Student: The site holds a helical glutamine, a polar residue among valines and a leucine, beside an exposed strand. The target is a thioredoxin domain-containing protein from Giardia intestinalis, or possibly one domain of it.

Target sequence: MASMHSTDCLGDSGMRQLDVLVFMPDERTQRLFVVQRQQEFLTAIAIQQPRIAEVRVQMHNMRDKEGYTVKYGITAVPTWVFLRDGRELGRIVLEPQRSFTEEIERILKTSTGE

Starting minibinder, 69 residues: MSEEEEVETKKKSVDMTVTIKGKTFRLKGDVEKKQSKNTTTYTYRTLDLDLTPEQRKALYKVMFAILLQ

Modelled complex:
């Protein structure tokens, strides 16, 4: 078994996924989050969860779509909801005063059994 | 009005070699942007498991930079 190339399909049975639903007031604010904050967000996830092979960030605006906002009980924006396998791990409501890193670490400790 | 079906997908691959503290690593990943009428989804995949946190951080930064291109 010469699997020296870890560049191929090693993400088959051991892959873990994280979904993040992002609720913003409008498309402009949504775009600003992507440009200004998403790298910090992804970096925090990459550091905290070595076994996550896929991160999906779903951007929603609140302009008049009730499905996701009702399902997840969104009463304030911005809000970030963290999911795995359809189950909520936690959420961040309104921009954190300290850092996304601290908030993400808190939420993801639950998913690792800490 | 039928609003589904209009999904645009842009996918870009990363296959890069980086040197970290004198050691060279090959990092592979995918980034995908799906855009529909009401939702934009960004997907970031690492194709290599067992990366160190430093390697994952480097890969995510590159995938994000490519997505902004």
């Amino acid at each position: 078994m010469a699997s020296m190339h870890s560049t191929d399909c090693l993400g088959d049975s051991g892959m873990r996924q994280l979904d993040v639903l992002v609720f913003m007031p409008d498309e402009r604010t949504q775009r600003l989050f992507v440009v200004q904050r998403q790298q910090e967000f992804l970096t925090a996830i990459a550091i905290q969860q070595p076994r996550i092979a896929e991160v999906r960030v779903q951007m929603h605006n609140m302009r008049d779509k009730e499905g996701y906002t009702v399902k997840y009980g969104i009463t304030a924006v911005p809000t970030w909801v963290f999911l795995r396998d359809g189950r909520e791990l936690g959420r961040i409501v309104l921009e954190p005063q300290r850092s996304f890193t601290e908030e993400i670490e808190r939420i993801l400790k639950t998913s690792t059994g800490e | 009005m039928s609003e589904e079906e209009e999904v645009e997908t842009k996918k870009k691959s990363v296959d890069m070699t980086v040197t970290i503290k004198g050691k060279t690593f090959r990092l592979k990943g995918d980034v995908e942007k799906k855009q529909s009428k009401n939702t934009t989804t960004y997907t970031y995949r690492t194709l290599d498991l067992d990366l160190t946190p430093e390697q994952r951080k480097a890969l995510y930064k590159v995938m994000f930079a490519i997505l902004l291109q």

How do they meet?

Tutor: Every structure and binding effect here is computed, not measured. That glutamine is the target's Q38. The binder's third strand pairs with the target's strand through backbone hydrogen bonds at A53, V55, V57 and M59, while the binder's helix lies against the target helix carrying Q38. Each variant is built on the running best, initially the starting design.

Student: Would L47I tighten or loosen the grip on the target?

Tutor: Neither, the prediction says. This binder loop position makes no lasting target contact as leucine or isoleucine, so moving the side chain's branch has little to act on. The mutation is dropped.

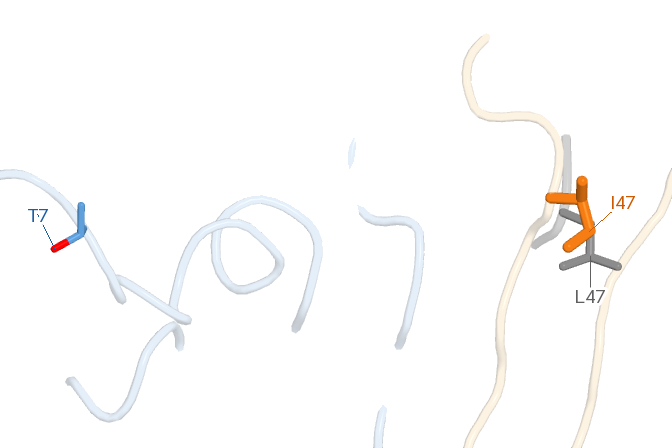
L47I near target T7, with the old side chain gray, the new one orange and target residues blue. Dashes in these pictures mark polar contacts in a single prediction; the description keeps to bonds found in a majority of the models.

Student: Would T39I/Y44L be worth keeping?

Tutor: No, predicted binding declines. In the binder's loop, I39 adds target H60 and Y68 to threonine's contact with Q58. On the pairing strand, however, Y44 hydrogen-bonds to target Q38 and rests against Q38 and L42, whereas leucine keeps only the backbone bond to V55. The pose shifts, with binder N38 gaining hydrogen bonds and binder Y42, K57 and Y60 losing contacts. Removing the tyrosine is the likelier cause, though the pair cannot establish that.

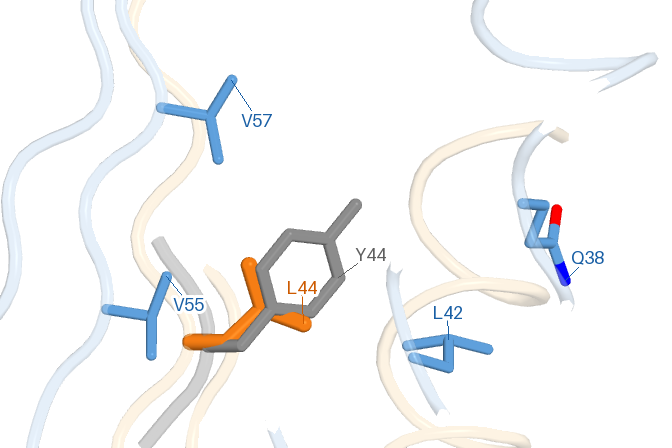
Y44L with target Q38, L42, V55 and V57.

Student: Which direction does binding move with T39D/L49R?

Tutor: Nowhere; it is predicted to stay flat. Aspartate trades contact with target Q58 for a hydrogen bond to H60, perhaps an even exchange. The binder's loop residue L49 only grazes target A53, so little is lost when arginine finds no partner. Neither is kept.

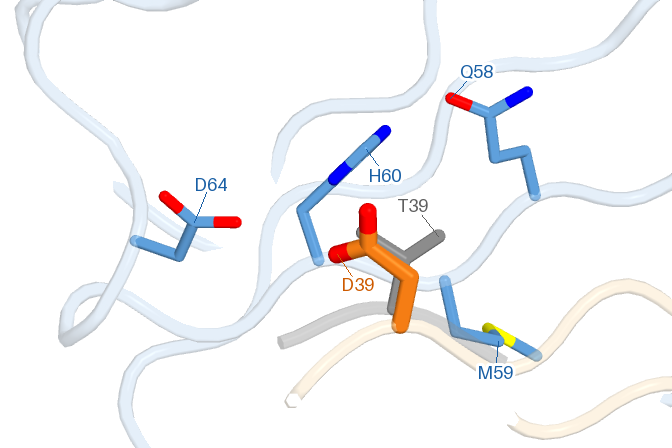
T39D with target Q58, M59, H60 and D64.

Student: Does R45Q/Y60E tighten the grip or loosen it?

Tutor: It loosens it greatly in the prediction, and no reliable pose emerges. The binder's strand residue R45 forms a salt bridge with target E54, which neutral glutamine cannot. Its helix residue Y60 covers target L42 and A46, a nonpolar patch ill suited to glutamate. Either change could be responsible, and both are discarded.

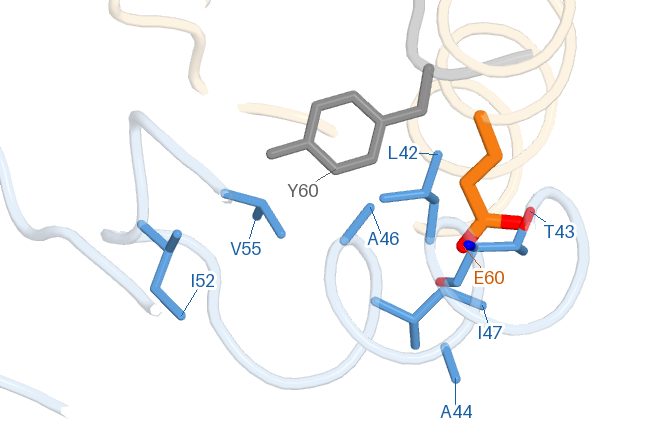
Y60E laid onto the earlier design's pose, near target L42, T43, A46 and I47.

Student: Is R26K/L47F worth adopting?

Tutor: Not especially; computed binding barely changes. Binder position 26, on the second strand, stays positively charged, while loop position 47 gains a ring. Neither engages the target consistently, before or after.

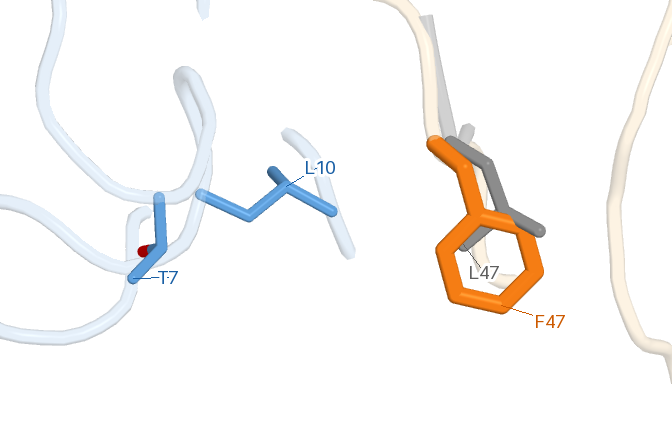
L47F with target T7 and L10.

Student: Where does T46W/F64N take binding?

Tutor: It stays about level in the prediction. Tryptophan keeps the strand's backbone bond to target A53 and adds contact with A53, E54 and V55. On the binder's helix, F64 nestles among target V34, Q38, Q39 and L42, while the smaller, polar asparagine only skims the glutamines. Binder N38 also gains a backbone bond to target N61. Gains may offset losses, so F64 is not shown to be dispensable. The running best stands.

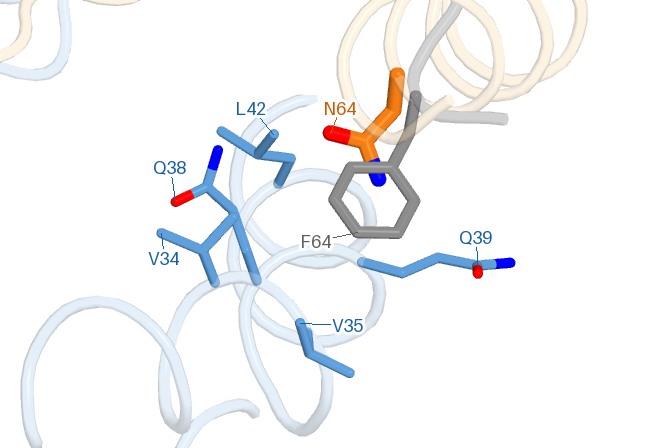
F64N with target V34, V35, Q38, Q39 and L42.

Student: Would T46F/L49V make the hold tighter or looser?

Tutor: Neither, likely. Phenylalanine keeps the backbone bond to target A53 and leans on that residue, while the shorter valine loses leucine's faint touch there. Binder R56 picks up contact with target A46. These small changes bring no predicted benefit and are not carried forward.

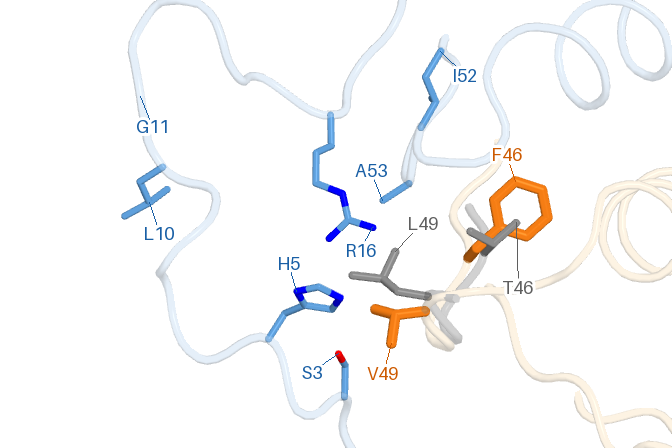
T46F/L49V with target residues including R16, I52 and A53.

Student: If Y42F/Y44E were adopted, would it be worth keeping?

Tutor: No, predicted binding falls steeply, leaving no trustworthy pose. In the running best, strand residue Y42 lies against target V34 and M59, and phenylalanine preserves its ring. Glutamate at 44 replaces the ring beside target Q38 and L42 with a charge. That looks more disruptive, although this variant cannot separate the two.

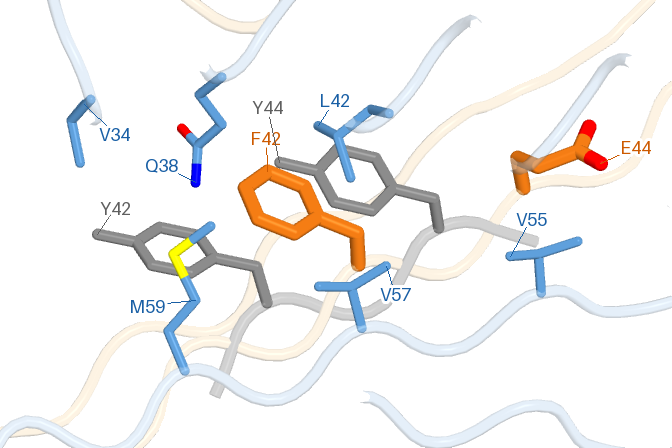
Y42F/Y44E with target V34, Q38, L42, V55, V57 and M59.

Student: Which way does binding go with T39L/T41Q?

Tutor: Nowhere much, as modelled. Leucine contacts target Q58 as threonine does. On the pairing strand, T41 only brushes target V57 and Q58, while the longer glutamine rests against Q58 and hydrogen-bonds to it. Binder T40 also gains contact with target M59. The contacts don't explain why this yields nothing, and the pair is dropped.

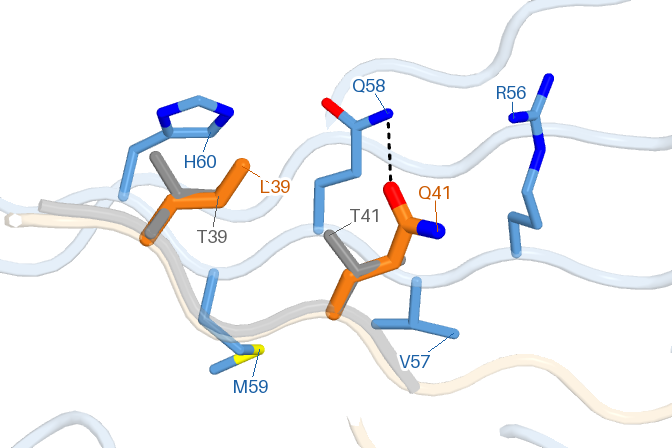
T39L/T41Q with target R56, V57, Q58, M59 and H60.

Student: Would Y44D/D48L tighten or loosen the grip?

Tutor: Loosen it sharply, by the prediction, with no dependable pose. The binder's loop residue D48 has no regular target partner to lose. Suspicion therefore falls on the short, charged aspartate at 44, a poor substitute for a ring against target Q38 and L42. Both are discarded.

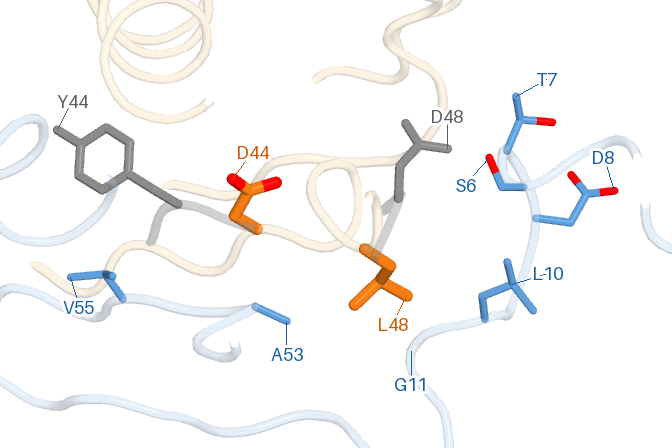
Y44D/D48L laid onto the earlier design's pose, near target residues including L10, A53 and V55.

Student: Would Q35T be worth keeping?

Tutor: Not especially; expected binding hardly moves. Threonine generally suits strands, but this position on the binder's second strand stays clear of the target with either residue. The starting design remains the running best.

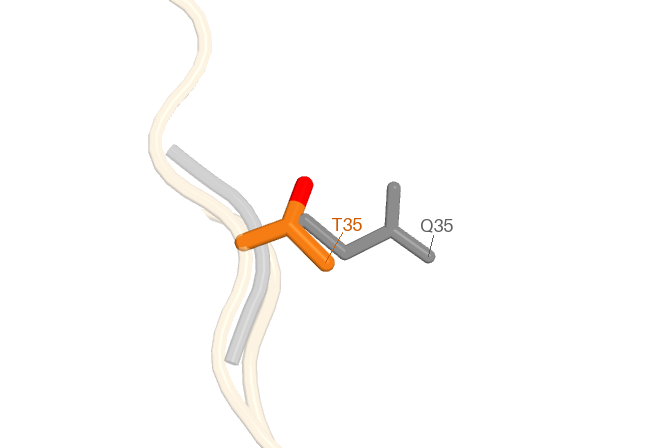
Q35T, with no target residue close enough to be drawn.

Student: Which direction does binding move with R56V?

Tutor: Upward, in the prediction. On the binder's helix, arginine hydrogen-bonds to the backbone of target A46 and touches P50. Valine gives up that bond but sits against both residues, and binder P53 now meets target P50 too. A compact nonpolar side chain probably suits this alanine and proline surface better than a long, flexible, charged one. This becomes the running best.

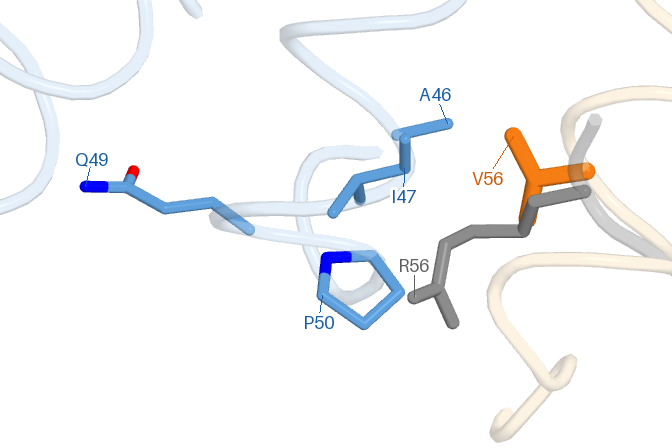
R56V with target A46, I47, Q49 and P50.

Student: Does Y42W tighten the hold or loosen it?

Tutor: It is predicted to loosen it. Tryptophan keeps the contact with target V34 and the backbone bond to V57 but loses M59, and the neighbouring binder Y44 no longer rests against target Q38. The larger ring seems to fit poorly and disturb its neighbour, so it is dropped.

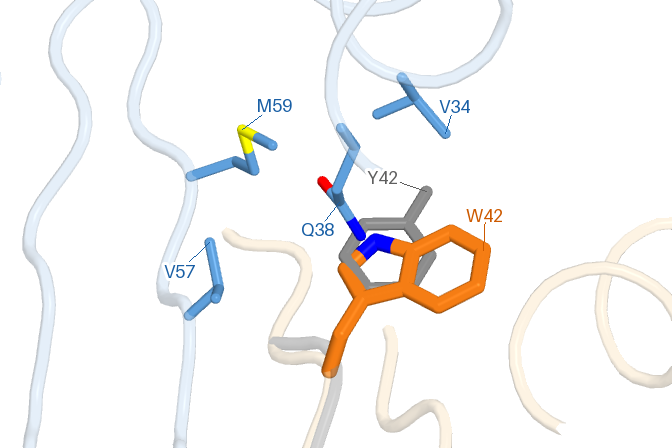
Y42W with target V34, Q38, V57 and M59.

Student: Is Y44V worth adopting?

Tutor: No, computed binding declines drastically, and no credible pose remains. Valine favors strands but lacks the tyrosine's reach toward target L42 and its hydroxyl for bonding to Q38. This mutation stands alone and adds no charge, which suggests that losing the tyrosine also drives the earlier declines involving this position.

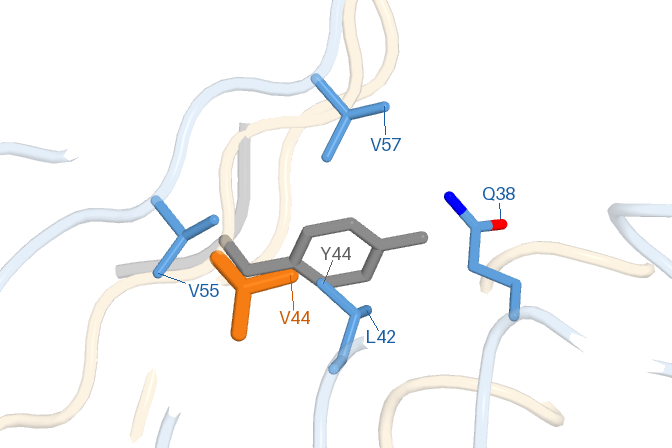
Y44V with target Q38, L42, V55 and V57.

Student: Where does binding go with Y42F/T46L?

Tutor: Upward, as modelled. Phenylalanine retains target V34, M59 and the backbone bond to V57, and adds contact with Q38. Leucine keeps the backbone bond to target A53, and binder L49 now settles against that alanine. A ring without a hydroxyl may fit more snugly, but neither mutation can take sole credit. Both join R56V in the running best.

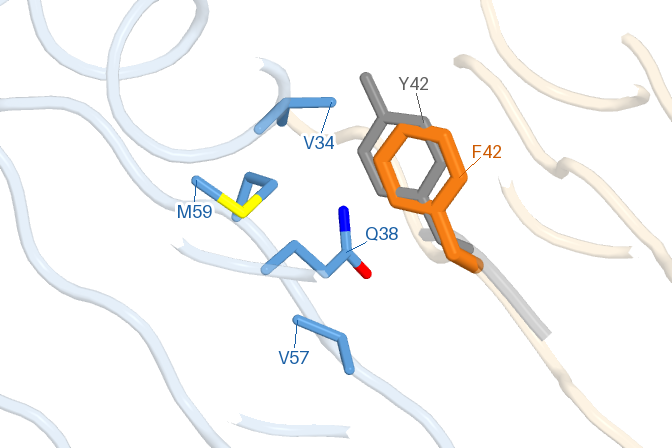
Y42F with target V34, Q38, V57 and M59.

Student: Would T43E tighten or loosen the grip?

Tutor: Loosen it severely, the prediction says, and the pose becomes uncertain. The binder's T43, in the middle of the pairing strand, lies against target E54 and R56. Glutamate might pair with the arginine, but it also brings like charge near E54 and favors strands less than threonine does. Either drawback could explain the loss. T43 stays.

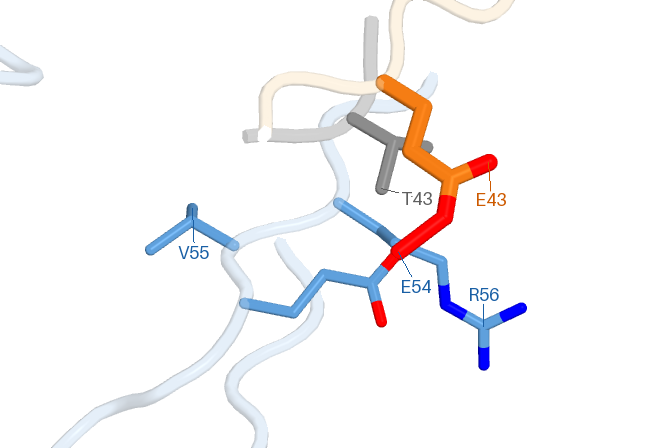
T43E with target E54, V55 and R56.

Student: Would K57I be worth keeping?

Tutor: Not especially; predicted binding is much the same. On the binder's helix, lysine contacts target T43, and isoleucine reaches both T43 and I47. The added nonpolar contact apparently counts for little, so lysine stays.

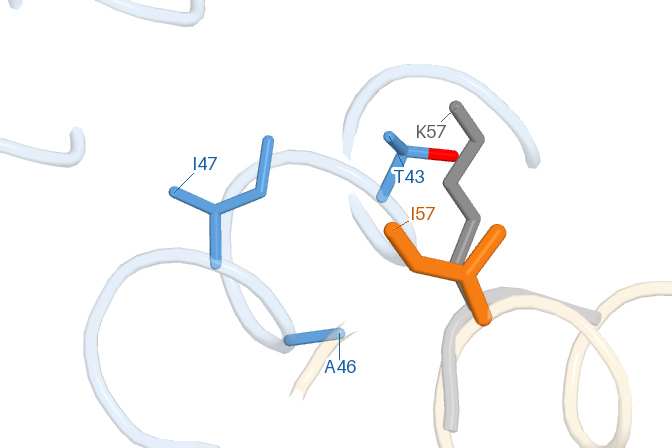
K57I with target T43, A46 and I47.

Student: Which direction does binding move with R45A/L51I?

Tutor: Far downward in the prediction, and the binder takes a different pose. In the running best, R45 only skims target A53 and E54, while loop residue L51 grazes target P50. Afterwards alanine faintly touches target R51 and I52, and isoleucine has no lasting partner. Such light original contacts don't explain so large a loss, and the blame cannot be divided. Both are discarded.

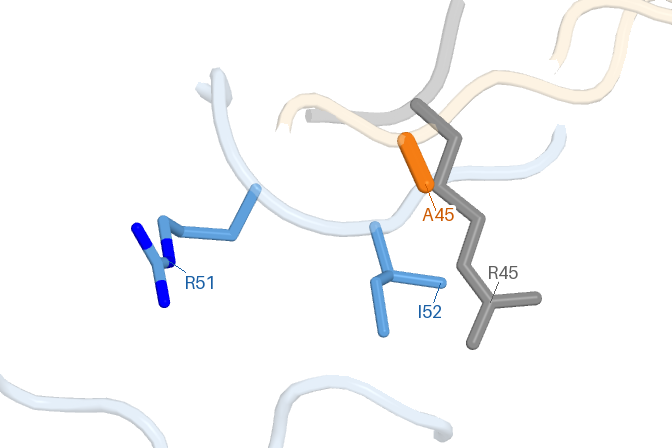
R45A near target R51 and I52, with the old binder laid onto the new pose.

Student: Which design is best overall?

Tutor: The one carrying Y42F/T46L/R56V. It is predicted to bind far better than the start, with a confidently modelled interface.

Final sequence: MSEEEEVETKKKSVDMTVTIKGKTFRLKGDVEKKQSKNTTTFTYRLLDLDLTPEQVKALYKVMFAILLQ

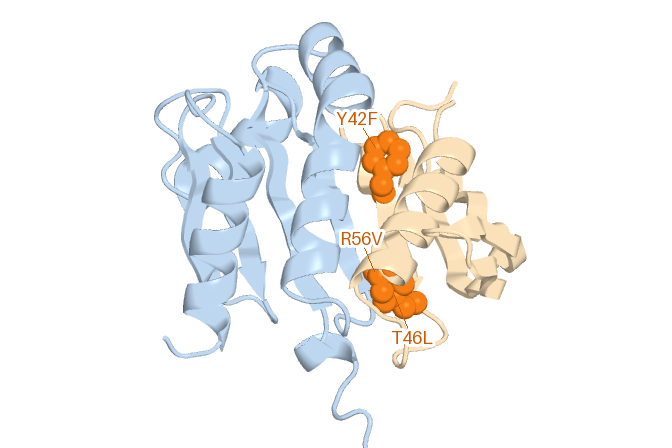
The whole final complex, with the target pale blue, the binder pale orange and side chains that differ from the start as orange spheres.

Student: What does this target want from a binder?

Tutor: The predictions favor a strand paired with the target's A53 to M59 stretch, presenting aromatic rings to the adjacent helix. Tyrosine at binder position 44 has the strongest support, covering target Q38 and L42 and hydrogen-bonding to Q38. Phenylalanine at 42 suits target V34, Q38 and M59, and is favored together with leucine at 46. Threonine at 43 suits the spot beside target E54 and R56.

On the binder's helix, they favor a compact nonpolar residue at 56, against target A46 and P50. Y60 and F64 cover the target's helix, though neither is tested alone. Keeping R45 is prudent, since both variants that replace it fare much worse, each with another mutation present.

They disfavor aliphatic or acidic replacements at binder position 44, tryptophan at 42 and glutamate at 43. Changes away from the interface, or extra contacts from positions 39, 41 and 57, offer little predicted gain.